The target was the RVT_3 domain-containing protein from Cephalotus follicularis.

Target sequence: METIRLWVILVSGSGAGLVLTSPDGWTLEYALRFGFKTTNNEAEWEALIAGLTITKHLEVQKVEASSDSQLVVGMVSGEYKAREYNMATYLAHVQNLKSAFVTPQIGKGMSHRTILQKT

Starting minibinder sequence: QVPLEFLEDGGAVLRDLDSGTKYIFIRQPNEVAIFRVKNGERERRVFKTKRSAKRYLYRRAPKARKLVDLAVNQVFAYPQ

Predicted starting complex, target first:
Amino acid sequence: METIRLWVILVSGSGAGLVLTSPDGWTLEYALRFGFKTTNNEAEWEALIAGLTITKHLEVQKVEASSDSQLVVGMVSGEYKAREYNMATYLAHVQNLKSAFVTPQIGKGMSHRTILQKT
Amino acid sequence: QVPLEFLEDGGAVLRDLDSGTKYIFIRQPNEVAIFRVKNGERERRVFKTKRSAKRYLYRRAPKARKLVDLAVNQVFAYPQ
């Protein structure tokens, strides 16, 4: 059963990055461009949602998603409460996307900030 | 399910309703990756030009030519 690893890599400014890898060796580098600047928290949510959406379309059963956002990871885990309506909307979207996978994992993995610095 | 969906990141999902095959377009630097997905099986190909991507898709989804044109034109036009 194939596991896709998804890293959300937030580059400063009006964009964010995604890196998806598969155990059979392909890698996708995937850039998001926003039409205007967002907060870093909004960019982290948008990138995670985009990555999960693509992974869902690939019809894989297992996904391991990594985010450097303590807020996003904490809200998804239930450690933090989403008290603001826009954050609750993002969280609900992520929880819905998770239901498409048999084994969704969303958390702090190994940091990939080093990947952005090397590329 | 809609037969053609554009993603906010410049990609697209094209569903060939005849075959049940799904084509996922991923915009990458200097190329477009297309995943052909059916029954959980995935095949990845990369295309540097609209012409080569259209030729690939016309053969496989001949009844979806208008939707192929829309998807390929939009994804390749997406700014990098």

All structures and binding effects described here were computed, and would need confirming by experiment.

## Variant 1: R42K

Carrying R42K, the binder was predicted to attach to the target about as firmly as before. Binder R42 had formed a salt bridge with target E2, hydrogen-bonded to the backbone of L58 and E59, and rested against L58 and V60. Lysine kept the salt bridge and packing but lost the hydrogen bonds, while binder K22 stopped packing against target H57. A long, positive side chain apparently sufficed here. With nothing gained, the starting design remained the incumbent, the best design so far and the basis for the next variant.

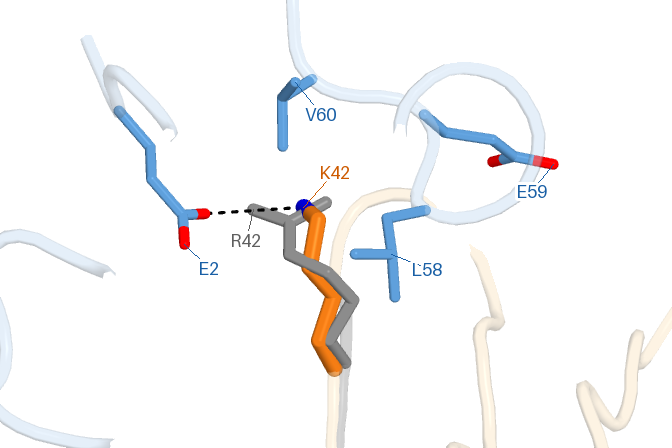
R42K beside target E2, L58, E59 and V60, with the old side chain gray, the new one orange and target residues blue. Only one of the repeated predictions is pictured each time, with dashes for its possible hydrogen bonds; the discussion ignores those that don't recur across predictions.

## Variant 2: Q28F

The model output for Q28F indicated impaired binding to the target. The glutamine, in a binder loop, had lain against target L28. Phenylalanine might seem a natural partner for leucine, but the variant could not be placed reliably on the target. The rigid ring may have been too bulky for this spot.

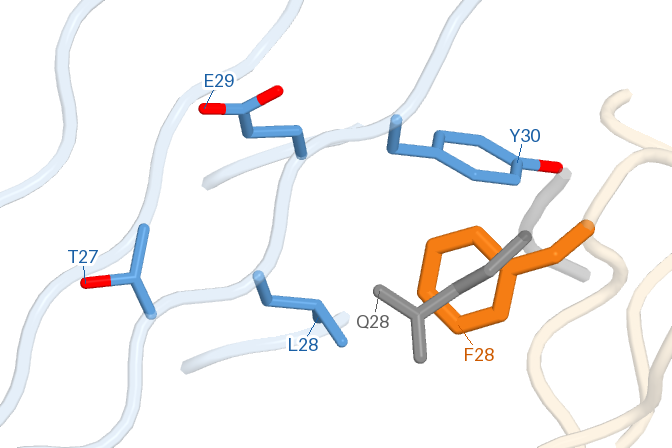
Q28F with target T27, L28, E29 and Y30.

## Variant 3: V13S/I26L/R42W

The V13S/I26L/R42W variant's predicted grip on the target was far looser than the incumbent's. Binder V13 had touched target H57, binder I26 had covered target L28 and Y30, and binder R42 had paired with target E2. No dependable binding arrangement emerged. Losing a nonpolar contact, reshaping another and removing a charge could each have contributed.

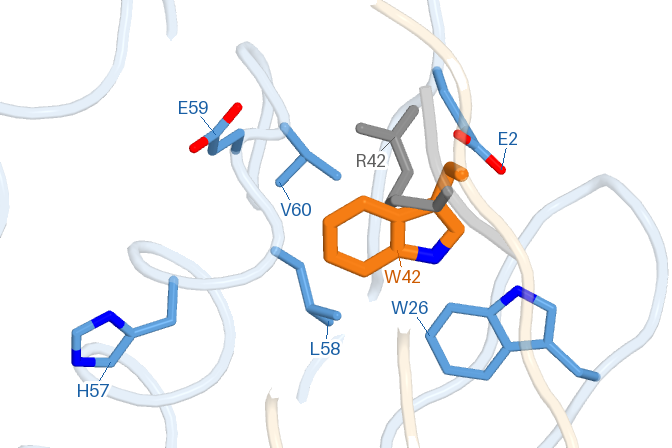
R42W, overlaid on the earlier design's pose, among target E2, W26 and H57 to V60.

## Variant 4: V13F/K22L/Y78I

With V13F/K22L/Y78I, the modelled complex seemed more loosely bound, and its geometry was uncertain. Binder K22 had made a salt bridge with target E59 and a hydrogen bond to the backbone of H57, neither of which a leucine side chain can supply. Phenylalanine also added bulk where binder V13 had met H57. Binder Y78 had only grazed target R33, making the other two mutations likelier causes.

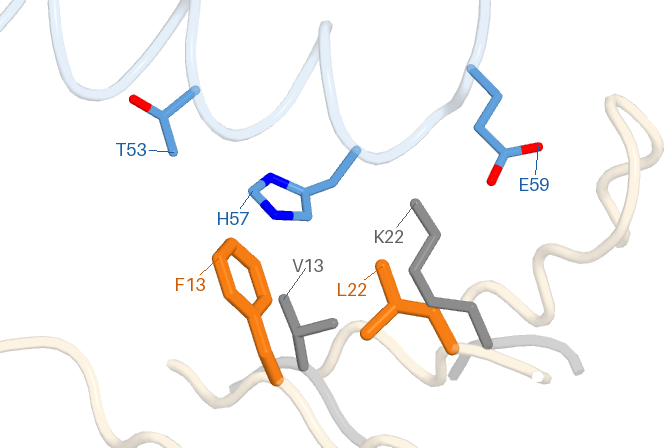
K22L and V13F near target T53, H57 and E59.

## Variant 5: I24L

With I24L, the binder was predicted to hold the target more firmly. At this position in the binder's third strand, both side chains packed against H57 and L58 of a target helix. Leucine is the same size as isoleucine but branches farther from the backbone, so it may have fitted the same surface more comfortably. This variant became the incumbent.

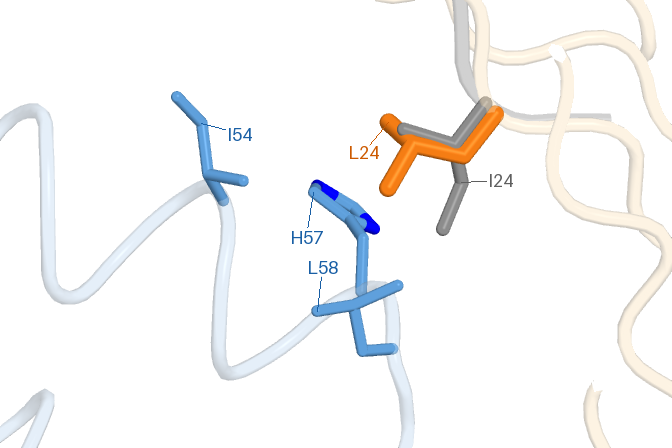
I24L beside target I54, H57 and L58.

## Variant 6: R15M/K22E/L24I

Carrying R15M/K22E/L24I, the binder was expected to attach far less firmly, and no trustworthy placement was found. K22E put a negative charge where lysine had paired with target E59, plausibly turning attraction into repulsion. L24I undid the previous gain, and R15M replaced a residue that had only brushed target H57. Their separate effects could not be resolved.

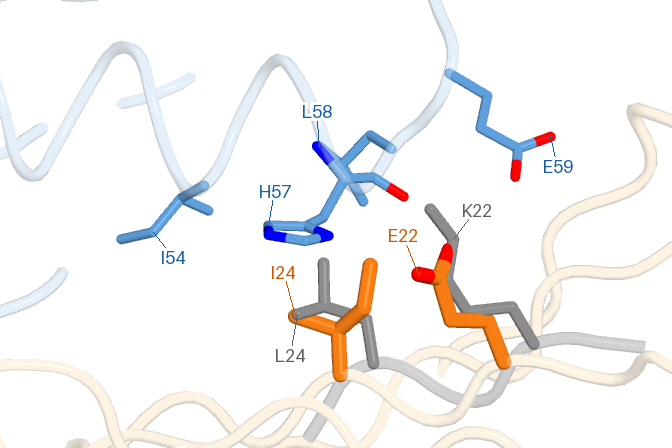
K22E and L24I with target I54, H57, L58 and E59.

## Variant 7: D9G/R27K/P29K

For D9G/R27K/P29K, the model indicated greatly improved binding. Binder D9 had leaned on target Y30 and hydrogen-bonded to it, whereas glycine made only glancing contact. In exchange, binder E8 and G11 gained backbone hydrogen bonds to Y30, and binder I26 reached target I54. Both new lysines merely skimmed target E29.

Glycine's flexibility may have let the loop settle against the target strand, and the more positive charge may have suited E29, but no mutation was tested alone. All three joined I24L in the new incumbent.

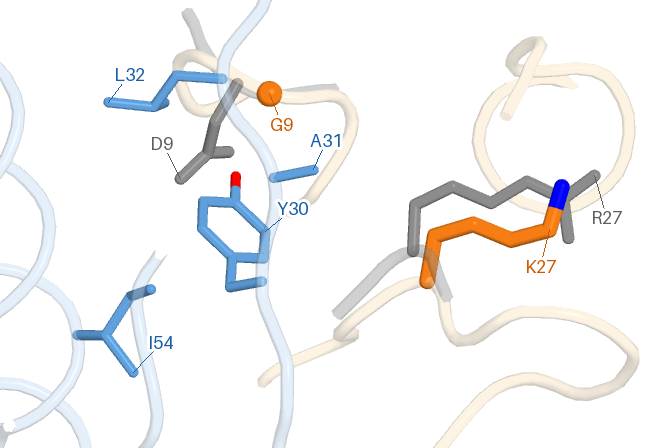
D9G and R27K with target Y30, A31, L32 and I54.

## Variant 8: E8K

The E8K variant's computed grip was looser than the incumbent's. Binder E8 had made a backbone hydrogen bond to target Y30. With lysine in this loop, the binder sat differently, the bond was absent, and the new residue only grazed target A31 and R33. Repulsion from R33 was one possible cause, since a side chain can affect even a backbone bond by changing where a loop lies.

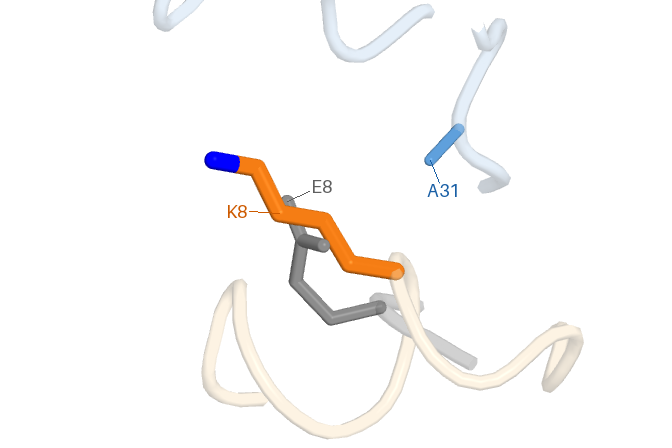
E8K near target A31, with the earlier binder overlaid on the variant's pose.

## Variant 9: E5Q

With E5Q, the predicted complex seemed more loosely bound. E5, in the binder's first strand, had made only marginal contact with target H57. Glutamine had no lasting contact, and the binder adopted another orientation. The lost charge may have mattered, but the local contacts did not explain the result.

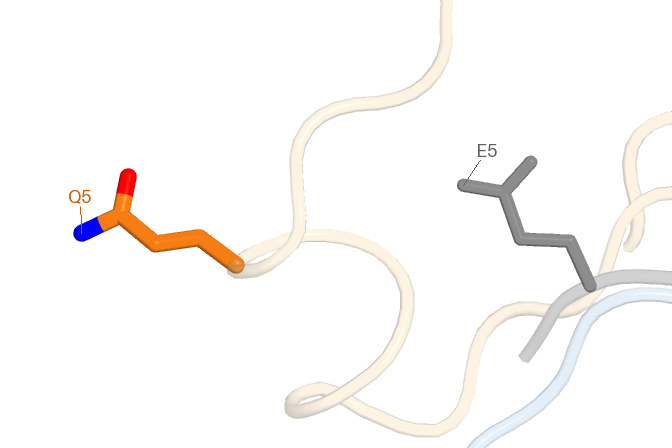
E5Q, with the earlier binder overlaid on the variant's pose and no target residue close enough to draw.

## Variant 10: G9D/L24I/K66N

With G9D/L24I/K66N, the binder held the target far less firmly in the model. The restored aspartate lay against target Y30 and L32, but binder E8 and G11 lost their backbone bonds to Y30, and binder I26 lost touch with target I54. Binder I24 still met target H57 and L58, while position 66 made no stable contact in either form. This mirror image of variant 7 suggested that G9 enabled those backbone bonds, although reverting L24 probably cost something too.

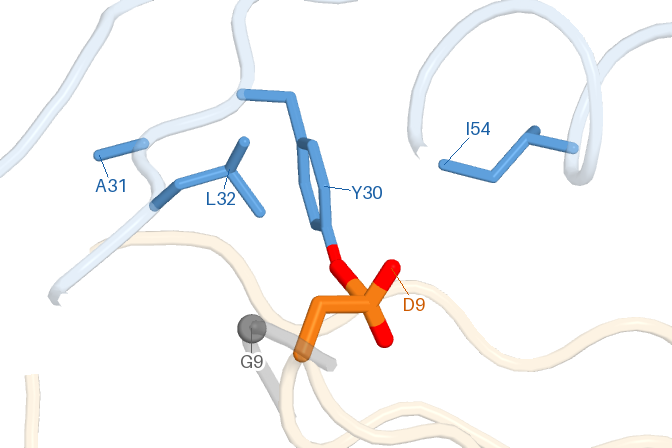
G9D beside target Y30, A31, L32 and I54.

## Variant 11: L7H/E8I/F35L

Carrying L7H/E8I/F35L, the binder was predicted to attach far less firmly. F35, in its fourth strand, had covered a hydrophobic patch formed by target W26, L28 and L58, which the smaller leucine did not engage. The binder docked differently, with its H7 against target R33 and its I8 against target Y30, without the former backbone bond. Losing the aromatic ring was a plausible cause, but position 8 had also proved sensitive alone.

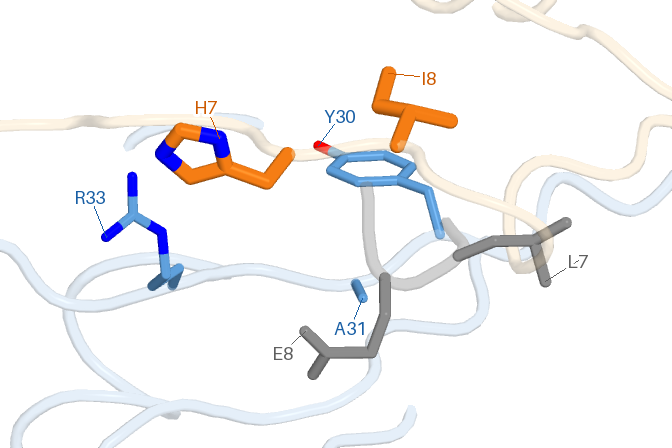
E8I and L7H near target Y30, A31 and R33, with the earlier binder overlaid on the variant's pose.

## Variant 12: K22S/F35Y/R42K

The model output for K22S/F35Y/R42K showed impaired binding. Serine lost the salt bridge to target E59 and the hydrogen bond to H57. Tyrosine preserved the ring's packing partners, and binder K42 still paired with target E2, though it let go of E59 and V60. Elsewhere, binder G10 gained a backbone bond to target Y30, while binder L24 and R44 lost their packing against target H57 and W26, respectively. Since R42K alone had been neutral in the starting design, K22S was the leading suspect.

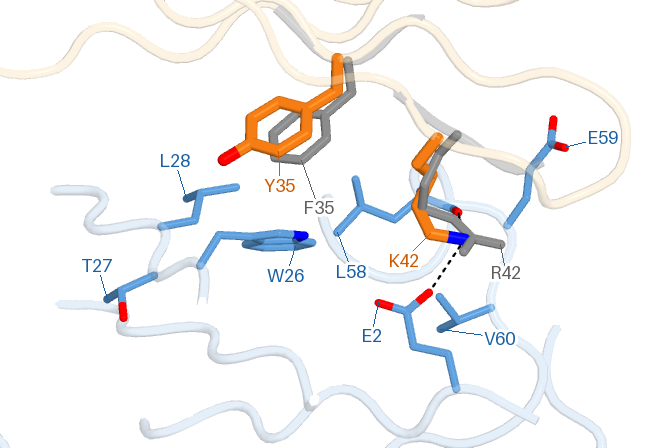
R42K and F35Y among target E2, W26, L28, L58, E59 and V60.

## Variant 13: Q28L

The Q28L variant's predicted grip was not appreciably tighter or looser than before. The new leucine still rested against target L28 but gave up glutamine's hydrogen bond to the backbone of target E29. Binder G40 also lost its backbone bond to target E59. Nonpolar contact may have offset these losses without the bulk of the phenylalanine tried earlier. The incumbent kept Q28.

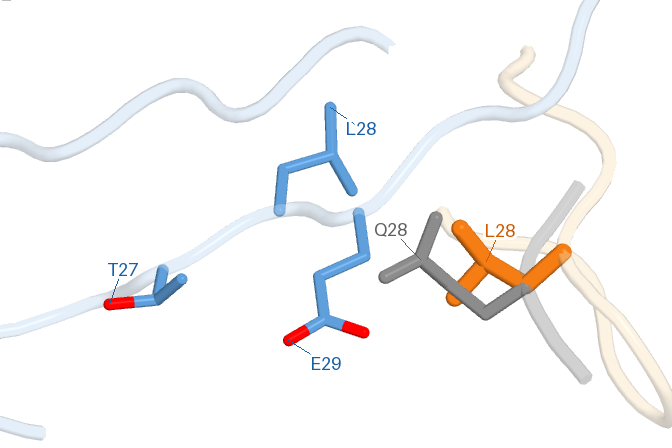
Q28L beside target T27, L28 and E29.

## Variant 14: G10F

With G10F, the computed complex seemed far more loosely bound. G10, in the binder's second strand, had lightly touched target Y30 and lay between E8 and G11, the binder residues bonded to it. Phenylalanine found no steady partner, and the binder lay differently on the target. This stretch probably needed glycine's small size or backbone freedom.

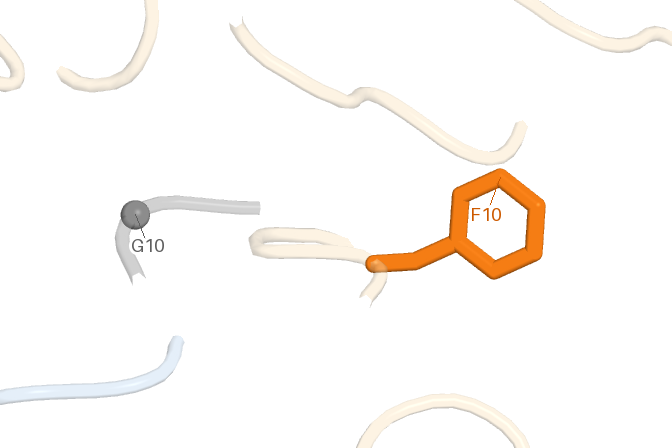
G10F, with the earlier binder superimposed on the variant's pose and no target residue within drawing range.

## Variant 15: I26W

With I26W, the binder was predicted to hold the target far less firmly. From the binder's third strand, tryptophan contacted target L28, Y30 and I54, just as isoleucine had, so the partners alone did not explain the drop. The large, flat ring may have fitted poorly in a space suited to a compact aliphatic side chain.

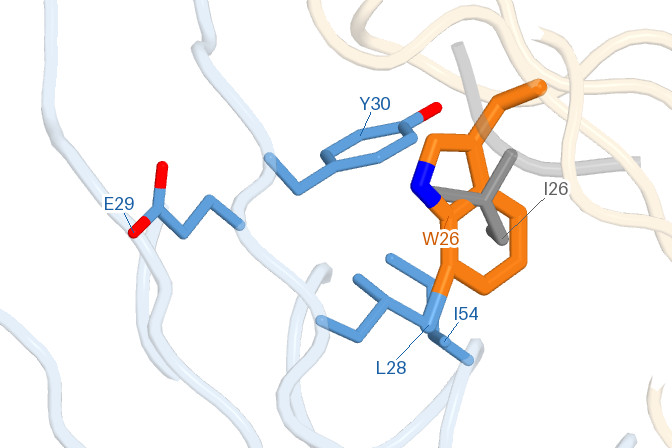
I26W with target L28, E29, Y30 and I54.

## Variant 16: E5Q/Q28K/Q80D

Carrying E5Q/Q28K/Q80D, the binder was expected to attach much less firmly. Binder Q28 had engaged target L28 and the backbone of E29, and the binder's terminal Q80 had made a backbone hydrogen bond to target R33. In the altered binding arrangement, none of the mutated residues maintained contact. E5Q had already been unfavorable alone, and a charge beside the target's nonpolar L28 may have added to the cost.

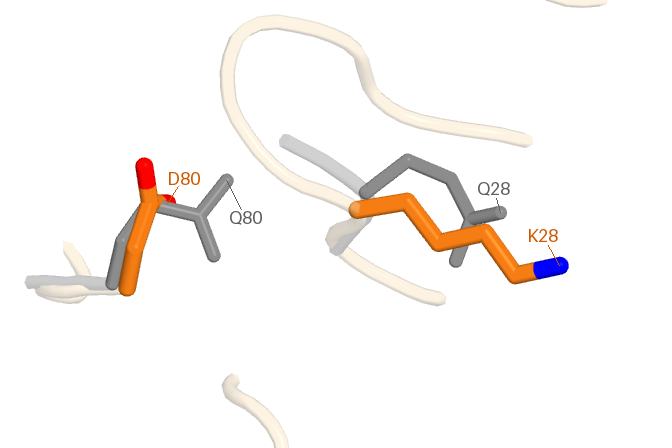
Q28K and Q80D, with the earlier binder overlaid on the variant's pose and no target residue near enough to show.

## Variant 17: A61L

For A61L, the model indicated essentially unaltered binding. Neither side chain at this binder loop position made persistent contact with the target, which probably explained the tolerance. Elsewhere, binder L7 gained packing against target H57, and binder R42 lost it against target V60. The mutation was not carried forward.

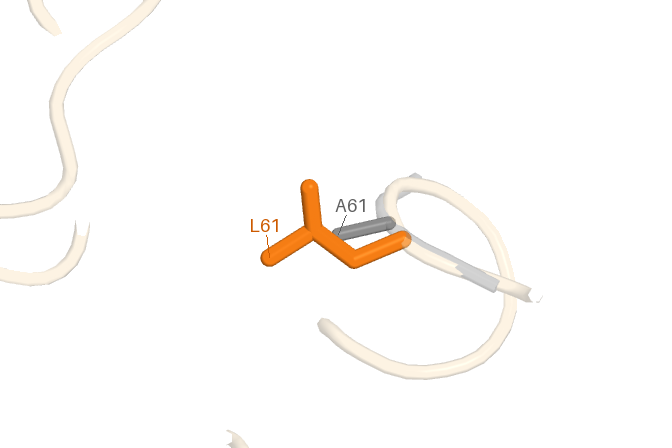
A61L, with no target residue close enough to draw.

## Variant 18: V13F/R15M/I26V

The V13F/R15M/I26V variant's modelled grip was far looser than the incumbent's. The binder shifted, and its residues 13 and 15 left target H57 to form backbone-to-backbone hydrogen bonds with target E29 and T27, respectively. Binder V26 no longer reached target L28, Y30 or I54, and binder K22 lost its hydrogen bond to H57 and its packing against H57 and E59. The new strand pairing apparently could not replace these contacts. Extra bulk at position 13 or reduced bulk at 26 could have prompted the shift.

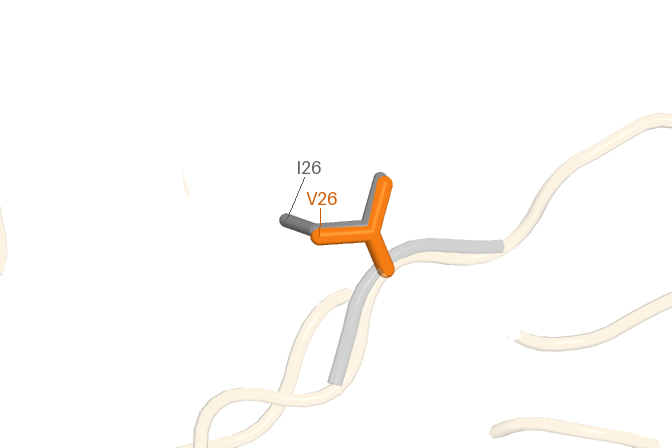
I26V, with the earlier binder superimposed on the variant's pose and no target residue near enough to show.

## What the predictions favored

The best design was variant 7, which carried D9G/I24L/R27K/P29K and was predicted to bind far better than the starting design, with a confidently modelled interface.

Final sequence: QVPLEFLEGGGAVLRDLDSGTKYLFIKQKNEVAIFRVKNGERERRVFKTKRSAKRYLYRRAPKARKLVDLAVNQVFAYPQ

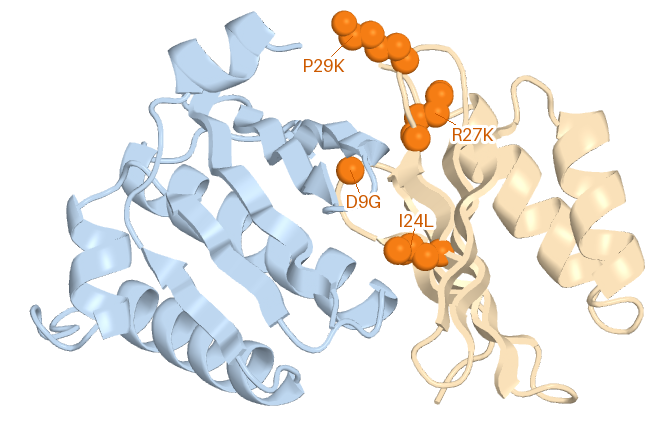
The whole final complex, with the target pale blue, the binder pale orange and side chains that differ from the start as orange spheres.

The predictions favored a binder sheet bearing closely fitted hydrophobic side chains. Binder L24 suited target H57 and L58 better than isoleucine did, with the small V13 also against H57. The compact binder I26 met target L28, Y30 and I54, and an aromatic ring at binder position 35 covered target W26, L28 and L58.

Around this core, they favored lysine at binder position 22 for target E59, and arginine or lysine at 42 for target E2. Position 28 accepted glutamine or leucine. Glycines at binder positions 9 and 10 accompanied the backbone hydrogen bonds from E8 and G11 to target Y30, and probably made room for them.

The predictions argued against large aromatic residues at binder positions 10, 26 and 28, and against neutralizing E5 or reversing the charge of E8. Less directly, because the evidence came from combined mutations, they also discouraged replacing V13, removing the positive charge at 22 or giving up the ring at 35.